# Side-chain replacements in a minibinder against a metagenomic tail protein

The target was a tail protein from metagenomes, possibly a single domain of it: MILDKLLEMSNGQAITIDAISDYSVGIDVVKREIGKGKQLYAVVVIDTAANAADAAKTITFSVISDSTANLATSAVVQASTRAYTGAVITAGREPIVIPIPPISLETTDLYYGMQYDVSATFTSFTLSAYIAVEVQSNT

The starting design was a 68-residue minibinder: SSDEVEGMKKPFEEAQKEGGMSQEQLQQMQQALEAFAKDGDPAAEKQFRQLYKQWQPARLEQRNKERQ

Modelled complex:
Amino acid sequence: MILDKLLEMSNGQAITIDAISDYSVGIDVVKREIGKGKQLYAVVVIDTAANAADAAKTITFSVISDSTANLATSAVVQASTRAYTGAVITAGREPIVIPIPPISLETTDLYYGMQYDVSATFTSFTLSAYIAVEVQSNT
Amino acid sequence: SSDEVEGMKKPFEEAQKEGGMSQEQLQQMQQALEAFAKDGDPAAEKQFRQLYKQWQPARLEQRNKERQ
């Protein structure tokens, strides 16, 4: 059985100012739930849209990793998107998919999370983010 | 702006409710929010954002534990 909540970094997380994801996912969980040697992706789904007042503001989505689960020791930005305007942060939009660069197979103390950076304070919108091995090809 | 103040109120209420910040840190967040609401002081917004960021690892630790 798939334990999707163990691969979640955000689950309906409200974004207004710069934040990291509410959760992190350890590499041991990734290896157990997905397997070794697979191409990993971070998938961001917009759950509720940004307010029209925020249409000109931007958000950048980054996958970060750290040696500690709280993402506060030596965080490394593994990948970042371009800036998205609030105008395109809609609940019906296609998920944002971020390929995660491969890491050494010997890595054991590694945790993934998300970093959300905004150009200015948003009223609010919500998103979910999770690690996956395959982008939604059959939806 | 009033939209920006509203966007800071939710993070403040979250930090206040969920714990992991000292009373002194919460007072600093509240003072920064009030200063920003009064005259739009960019330094107050920066201080607020810094305090919120300082708290997020503690929130993450708690949420990881609750997830299992």

All structures and changes in binding described here were predicted, not measured.

Trial 1. Engagement of the target by the p.Arg49Trp variant waned in the prediction. From helix 3 of the binder, Arg49 had lain against target Ile17 and formed a salt bridge with target Asp18. Tryptophan kept only the packing. Binder Lys53 took over the salt bridge, but helix 1 lost contacts with target Thr16, Ile17 and Thr121, suggesting that the bulky ring disturbed how the binder sat. Arg49 was kept.

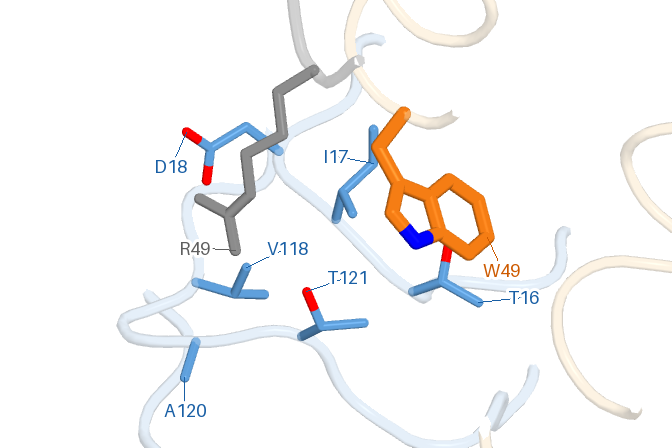
The p.Arg49Trp site with target Ile17, Asp18 and Thr121, showing the old side chain in gray, the new one in orange and target residues in blue. Dashes in these pictures mark polar contacts in a single prediction; some don't hold up in repeat predictions, and the text doesn't count them.

Trial 2. The computed effect of p.Asp3Ser with p.Glu4Asp on binding was positive. In helix 1, Glu4 had simply rested on target Thr121. The shorter Asp4 still did so and added a salt bridge to target Lys57, despite lying near the like charge of target Asp54. Position 3 only grazed the target before and after. The new ion pair was a plausible cause, although neither replacement was tested alone. Both entered the parent sequence, the running best.

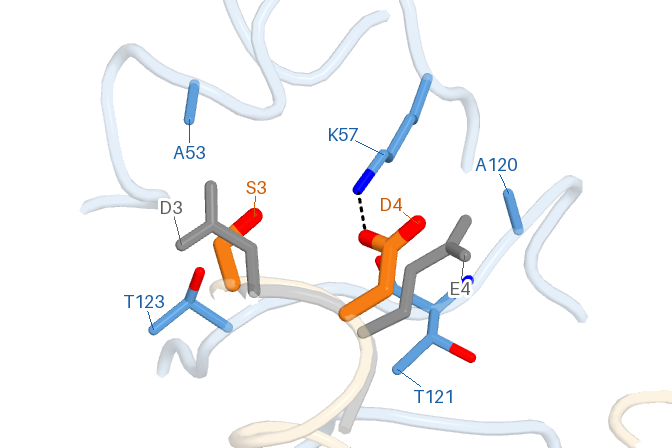
The p.Asp3Ser and p.Glu4Asp sites with target Ala53, Lys57, Thr121 and Thr123.

Trial 3. Think of p.Arg49Trp with p.Pro57Leu as a large downgrade to predicted binding. The variant could not be placed on the target with confidence. In the parent sequence, Arg49 had touched target Ile17, paired with Asp18 and hydrogen-bonded to the Val118 backbone, while Pro57 in helix 3 had nestled against target Asn70 and Ala72. Tryptophan had already been unfavorable alone. Leucine may have added to the damage, and both were dropped.

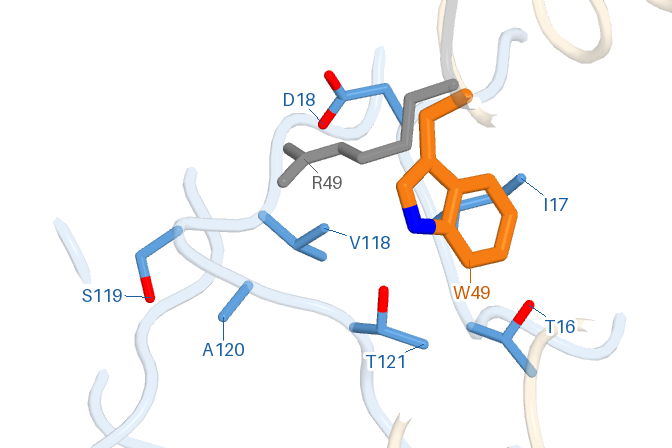
The p.Arg49Trp site, with the variant laid onto the earlier design's pose beside target Ile17, Asp18 and Val118.

Trial 4. With p.Ser22Thr and p.Glu61Gln, the variant's predicted affinity for the target was maintained. Binder position 22, in a loop, made no lasting target contact with either side chain. Glu61 in helix 3 had packed against target Asn70 and hydrogen-bonded to it, whereas glutamine scarcely reached it. That bond therefore seemed to be worth little. The parent sequence stayed as it was.

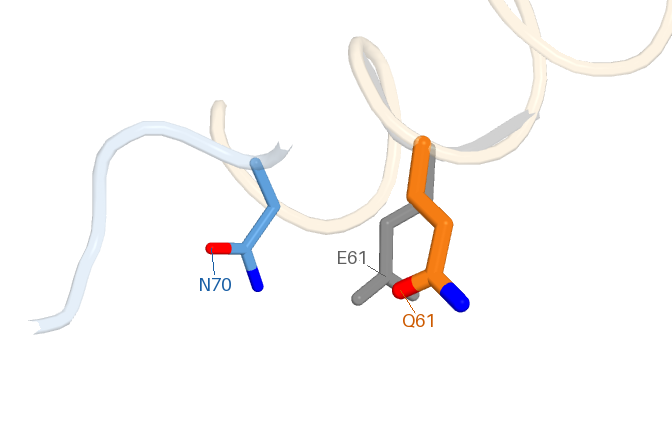
The p.Glu61Gln site with target Asn70.

Trial 5. Modelled engagement of the target by the p.Asp4Glu, p.Asn64Val variant waned sharply. Glu4 kept the salt bridge to target Lys57 but left Thr121. In helix 3, Asn64 had made hydrogen bonds to target Ser24, including its backbone, which valine's side chain cannot do. Binder Arg67 also lost its bond to that backbone, and Glu61 let go of target Asn70. The broken polar network looked the likelier cause, though the pairing left this open. Neither replacement was kept.

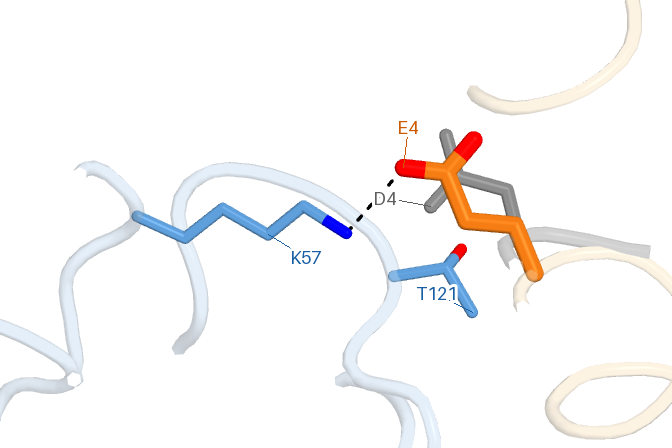
The p.Asp4Glu site with target Lys57 and Thr121.

Trial 6. The effect of p.Tyr52Arg on predicted binding was strongly negative. Tyr52 in helix 3 had packed against target Ile17. Arginine did too, and binder Arg49 even gained a hydrogen bond to target Thr121, so the contacts did not explain the loss. A flexible, charged chain may simply have covered the hydrophobic isoleucine less well than an aromatic ring. Tyr52 stayed.

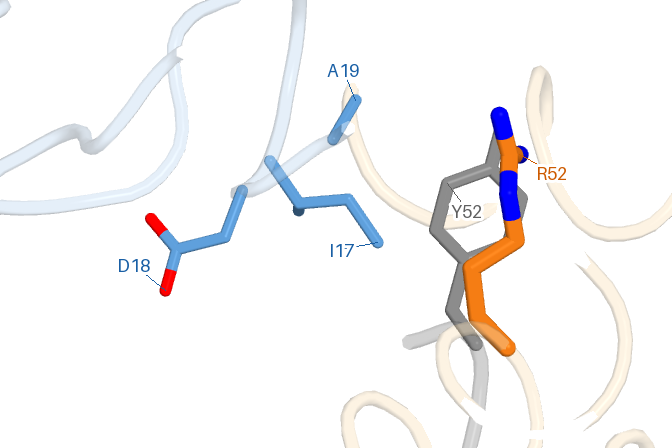
The p.Tyr52Arg site with target Ile17, Asp18 and Ala19.

Trial 7. Think of p.Asp4Glu with p.Arg67Tyr as a downgrade to modelled binding. This time Glu4 held on to both target Lys57 and Thr121. Arg67, at the end of helix 3, had hydrogen-bonded to the backbone of target Glu8 and Ser24 while resting on Tyr23, and tyrosine preserved only the packing. A guanidinium group suits backbone carbonyls well, so its removal probably mattered, although it was not isolated. Both replacements were discarded.

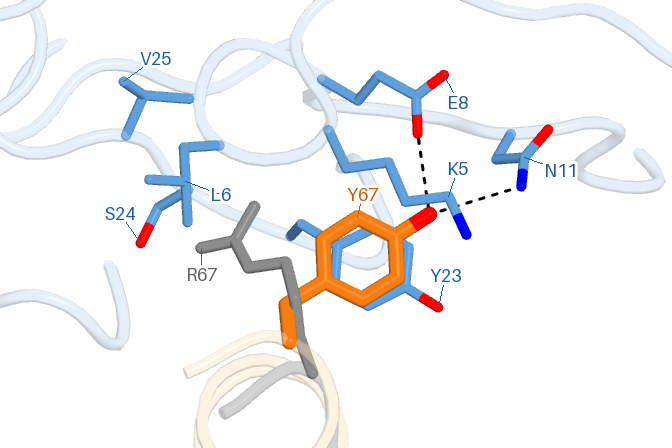
The p.Arg67Tyr site with target Leu6, Glu8, Tyr23 and Ser24.

Trial 8. The p.Asn64Ile variant's computed affinity for the target decreased greatly. Isoleucine traded the hydrogen bonds to target Ser24 for packing on target Ala69. Binder Arg67 again lost the Ser24 backbone, though it found a salt bridge with target Glu8, and binder Pro57 slipped off target Asn70. As a single replacement, this supported the idea that position 64 needed a small hydrogen-bonding side chain. Asn64 was retained.

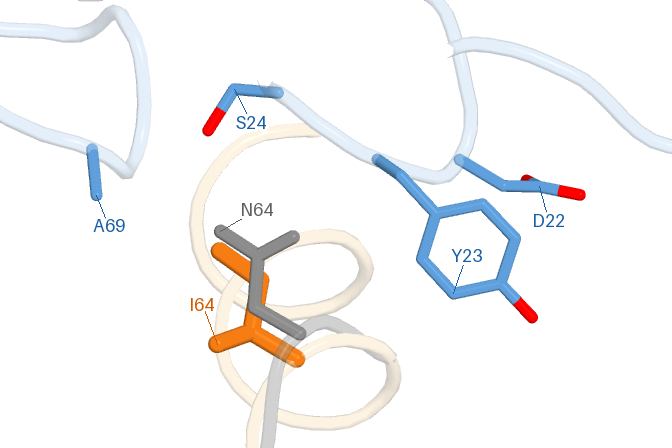
The p.Asn64Ile site with target Tyr23, Ser24 and Ala69.

Trial 9. Engagement of the target by the p.Pro11Ile, p.Pro57Ala variant was predicted to wane steeply. In helix 1, Ile11 covered target Thr16 as well as the Ile17 that proline had touched, but Ala57 only skimmed target Asn70 and Ala72. Hydrogen bonds from binder Gly7 to target Thr16 and from Glu45 to Thr121 disappeared. Binder Leu60 shifted from target Ile20 toward Asp22, and Arg67 picked up target Leu6. Either replacement could have been responsible, since removing a proline can alter helix shape as well as packing. Neither was carried forward.

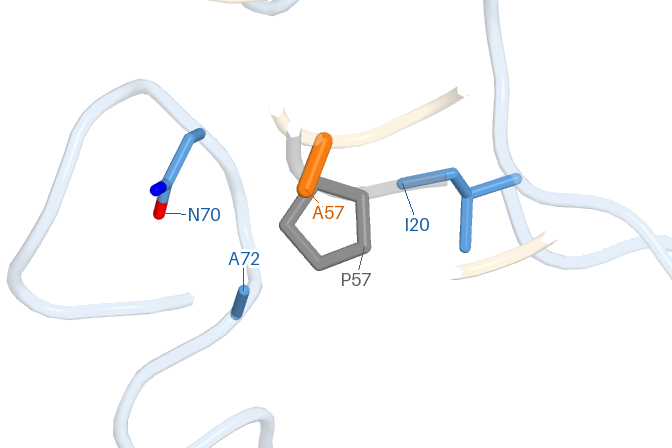
The p.Pro57Ala site with target Ile20, Asn70 and Ala72.

Trial 10. The modelled effect of p.Gln56Val on binding was negative. Gln56 in helix 3 had stretched across target Ala19 and Ile20. Valine reached only Ile20, and binder Leu60, one turn along, lost its own contact with that residue. A short, branched side chain apparently could not fill the space, despite being more hydrophobic. The parent sequence kept its glutamine.

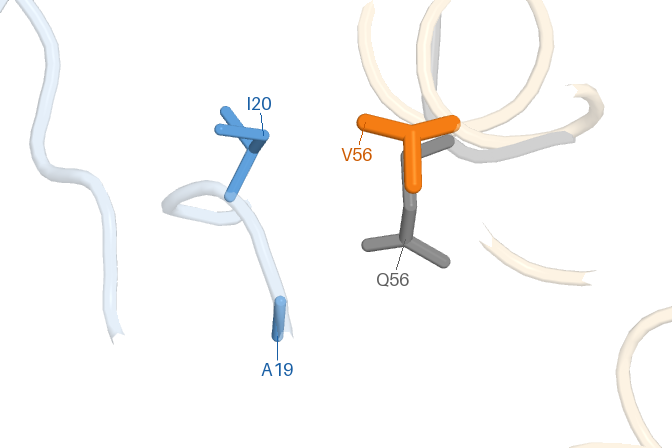
The p.Gln56Val site with target Ala19 and Ile20.

Trial 11. Think of p.Glu61Ser as a neutral replacement for predicted binding. Serine gave up the glutamate's hydrogen bond and packing with target Asn70, leaving only a glancing contact. Losing both length and charge at no evident cost suggested that this position was peripheral. The replacement was not adopted.

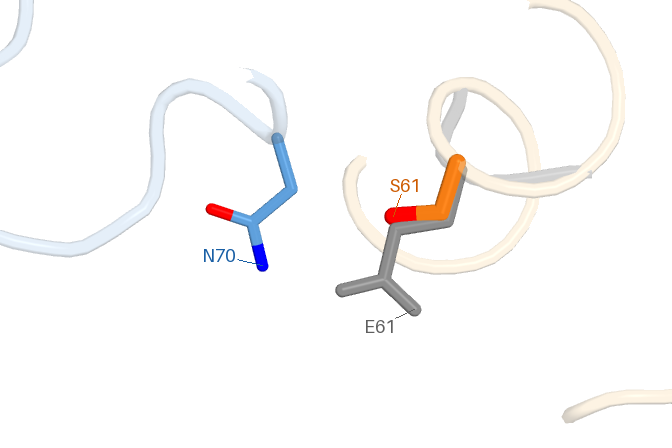
The p.Glu61Ser site with target Asn70.

Trial 12. The p.Asn64Tyr variant's affinity for the target decreased markedly in the model. The ring spread over target Ser24, Ala69 and Tyr111, but the asparagine's hydrogen bonds were gone, and so was the bond from binder Arg67 to the Ser24 backbone. Valine, isoleucine and tyrosine had now all broken the same network, and extra packing evidently could not make up for it. Asn64 remained.

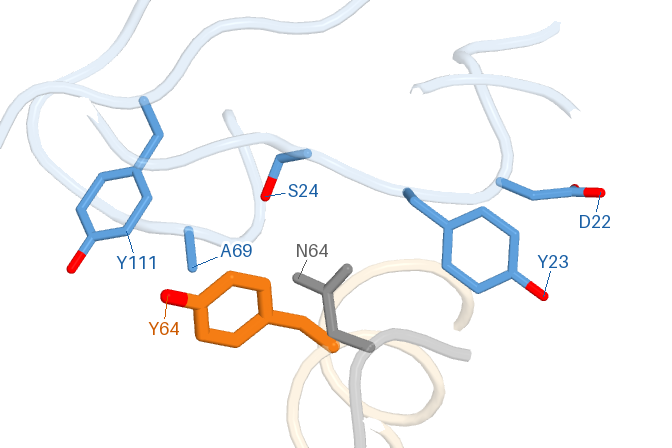
The p.Asn64Tyr site with target Ser24, Ala69 and Tyr111.

Trial 13. Predicted engagement of the target by the p.Glu61Gln variant persisted essentially unchanged. Now without the loop replacement of trial 4, glutamine again lost the hydrogen bond to target Asn70 and hardly met that residue. Such a bond may gain little over bonding to water, which would also fit the serine result. Glu61 was left in place.

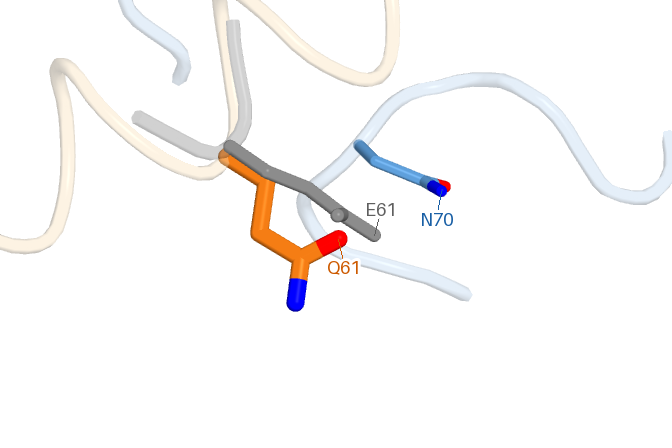
The p.Glu61Gln site with target Asn70.

Trial 14. The effect of p.Gln56Met with p.Leu60Phe on computed binding was severely negative. No reliable bound arrangement emerged, so there were no new contacts to read. Gln56 had lain on target Ala19 and Ile20, and Leu60 in helix 3 had fitted among target Ile20, Tyr23, Ser24, Asn70 and Leu71. A phenyl ring may have been too large for so enclosed a site, but methionine could have shared the blame. Both were rejected.

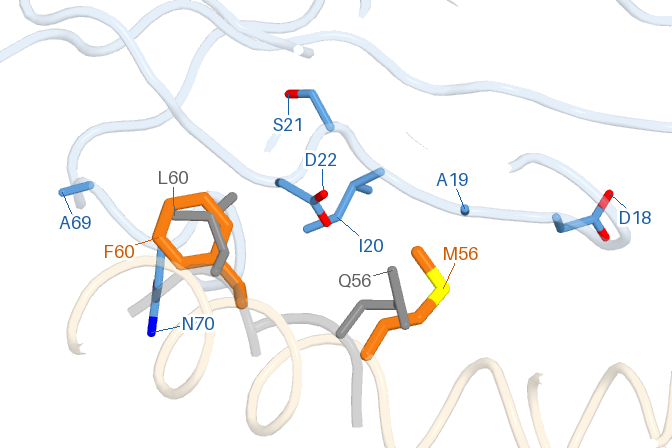
The p.Gln56Met and p.Leu60Phe sites with target Ala19, Ile20, Asp22 and Asn70.

Trial 15. Think of p.Arg63Lys as an upgrade to predicted binding. In helix 3, lysine packed on target Asp22 and Tyr23 as arginine had, but without the salt bridge to Asp22. The contacts thus offered no clear reason for the gain. Perhaps the slimmer side chain fitted better beside binder Arg59, which had also paired with Asp22 in the starting design. Lys63 joined the parent sequence.

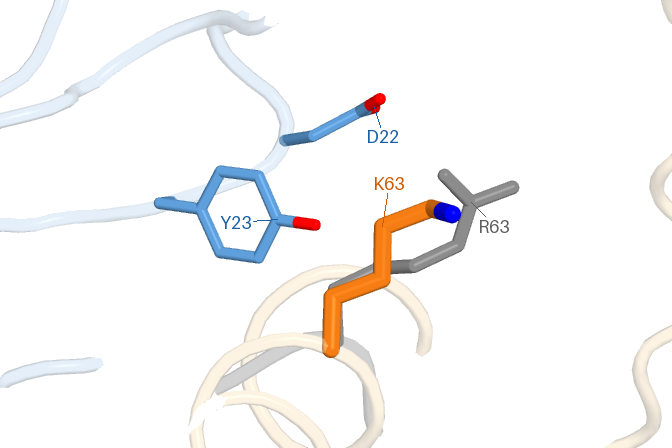
The p.Arg63Lys site with target Asp22 and Tyr23.

Trial 16. The p.Lys10Asn variant's modelled affinity for the target decreased drastically. Lys10 in helix 1 had rested on target Ala14, and with asparagine the binder no longer settled into a dependable position. One lost packing contact hardly accounted for so much. Asparagine favors helices less than lysine does, which may have mattered in this particular parent sequence. Lys10 was kept.

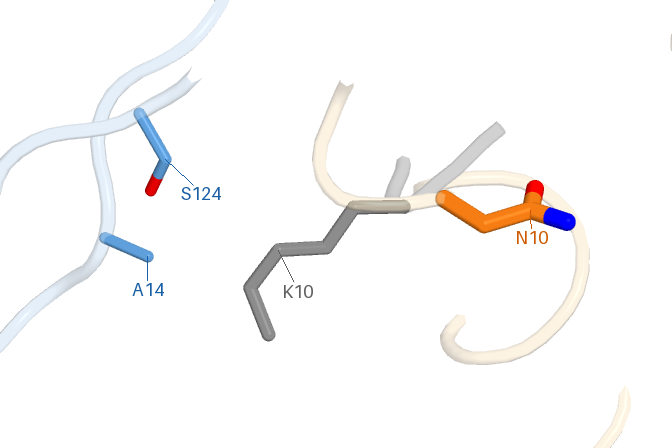
The p.Lys10Asn site with target Ala14 and Ser124.

Trial 17. Engagement of the target by the p.Pro11Ala, p.Ala58Val variant intensified in the prediction. Ala11 only brushed target Thr16 and Ile17, where proline had packed on Ile17, and position 58 in helix 3 had no persistent target contact either way. Binder Ser3 gained a hydrogen bond to target Lys57, Glu6 settled on target Thr123, and Glu14 approached the like charge of target Asp22. The bonds from binder Gly7 and Glu45 to target Thr16 and Thr121 were lost. Alanine may have allowed a more regular helix 1, though its share could not be separated from valine's. Both entered the parent sequence.

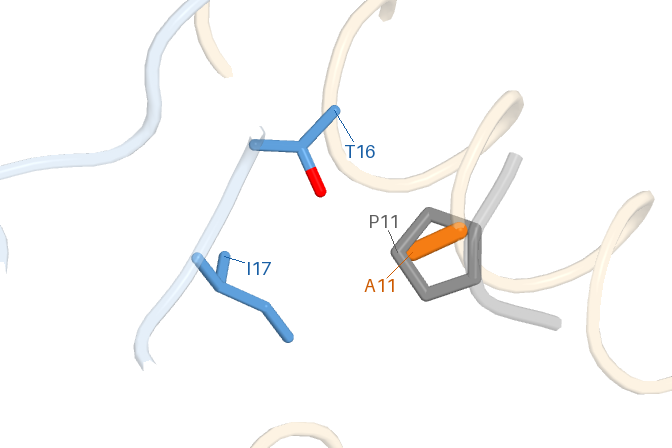
The p.Pro11Ala site with target Thr16 and Ile17.

Trial 18. The predicted effect of p.Lys10Asn with p.Phe36Tyr on binding was neutral. Lys10 now lay on target Ser124, and asparagine exchanged that packing for a hydrogen bond to the target Thr123 backbone. Position 36 in helix 2 held no regular contact with the target. The contrast with trial 16 suggested that a reseated helix 1 could accommodate asparagine, although a contribution from Tyr36 was not excluded. Neither replacement was taken up.

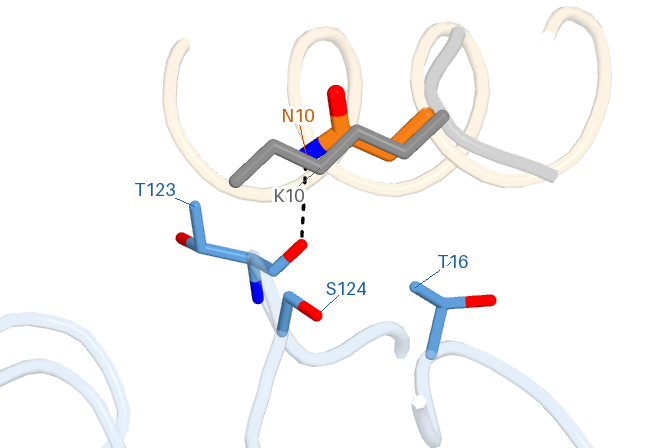
The p.Lys10Asn site with target Thr16, Thr123 and Ser124.

Trial 19. Think of p.Lys17Arg with p.Phe36Tyr as neutral for computed binding. Neither binder position 17 in helix 1 nor position 36 in helix 2 made sustained contact with the target, before or after. Both replacements were conservative, which probably explained their lack of effect. The parent sequence was unchanged.

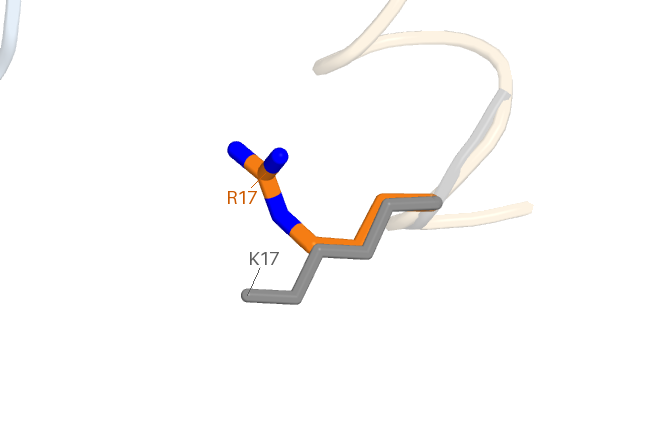
The p.Lys17Arg site, with no target residue close enough to be drawn.

The best design was that of trial 17, carrying p.Asp3Ser, p.Glu4Asp, p.Pro11Ala, p.Ala58Val and p.Arg63Lys. It had a confidently modelled interface and was predicted to bind far better than the starting design. Its sequence was: SSSDVEGMKKAFEEAQKEGGMSQEQLQQMQQALEAFAKDGDPAAEKQFRQLYKQWQPVRLEQKNKERQ

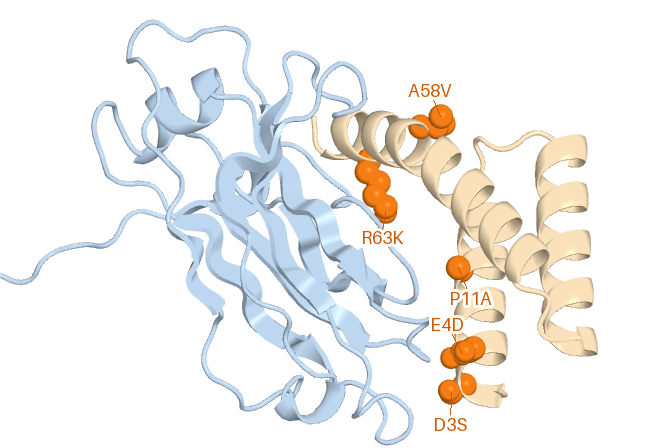
The final complex, with the target in pale blue, the binder in pale orange and the side chains that differ from the start as orange spheres.

Taken together, the predictions favored a binder that laid helix 3 along the target from Ile17 to Ser24. Target Ile17 was covered by binder Phe48, Arg49 and Tyr52, with aromatic tyrosine preferred to arginine at 52 and arginine to tryptophan at 49. Binder position 56 suited a side chain long enough to span target Ala19 and Ile20. Pro57 and Leu60 packed against the target loop around Asn70 and seemed best preserved, though they were only replaced in pairs with other residues. At target Ser24, the predictions strongly favored the hydrogen bonds of binder Asn64, supported by Arg67, over hydrophobic or aromatic substitutes. Lysine was preferred to arginine at binder position 63, while position 61 tolerated glutamine or serine.

In helix 1, the predictions favored Ser3 and Asp4 together, facing target Lys57, and alanine at 11 when accompanied by Val58. Lysine was the safer choice at 10. They argued against adding bulk where helix 3 already fitted closely, shortening the side chain at 56, and trading the hydrogen bonds at target Ser24 for more packing.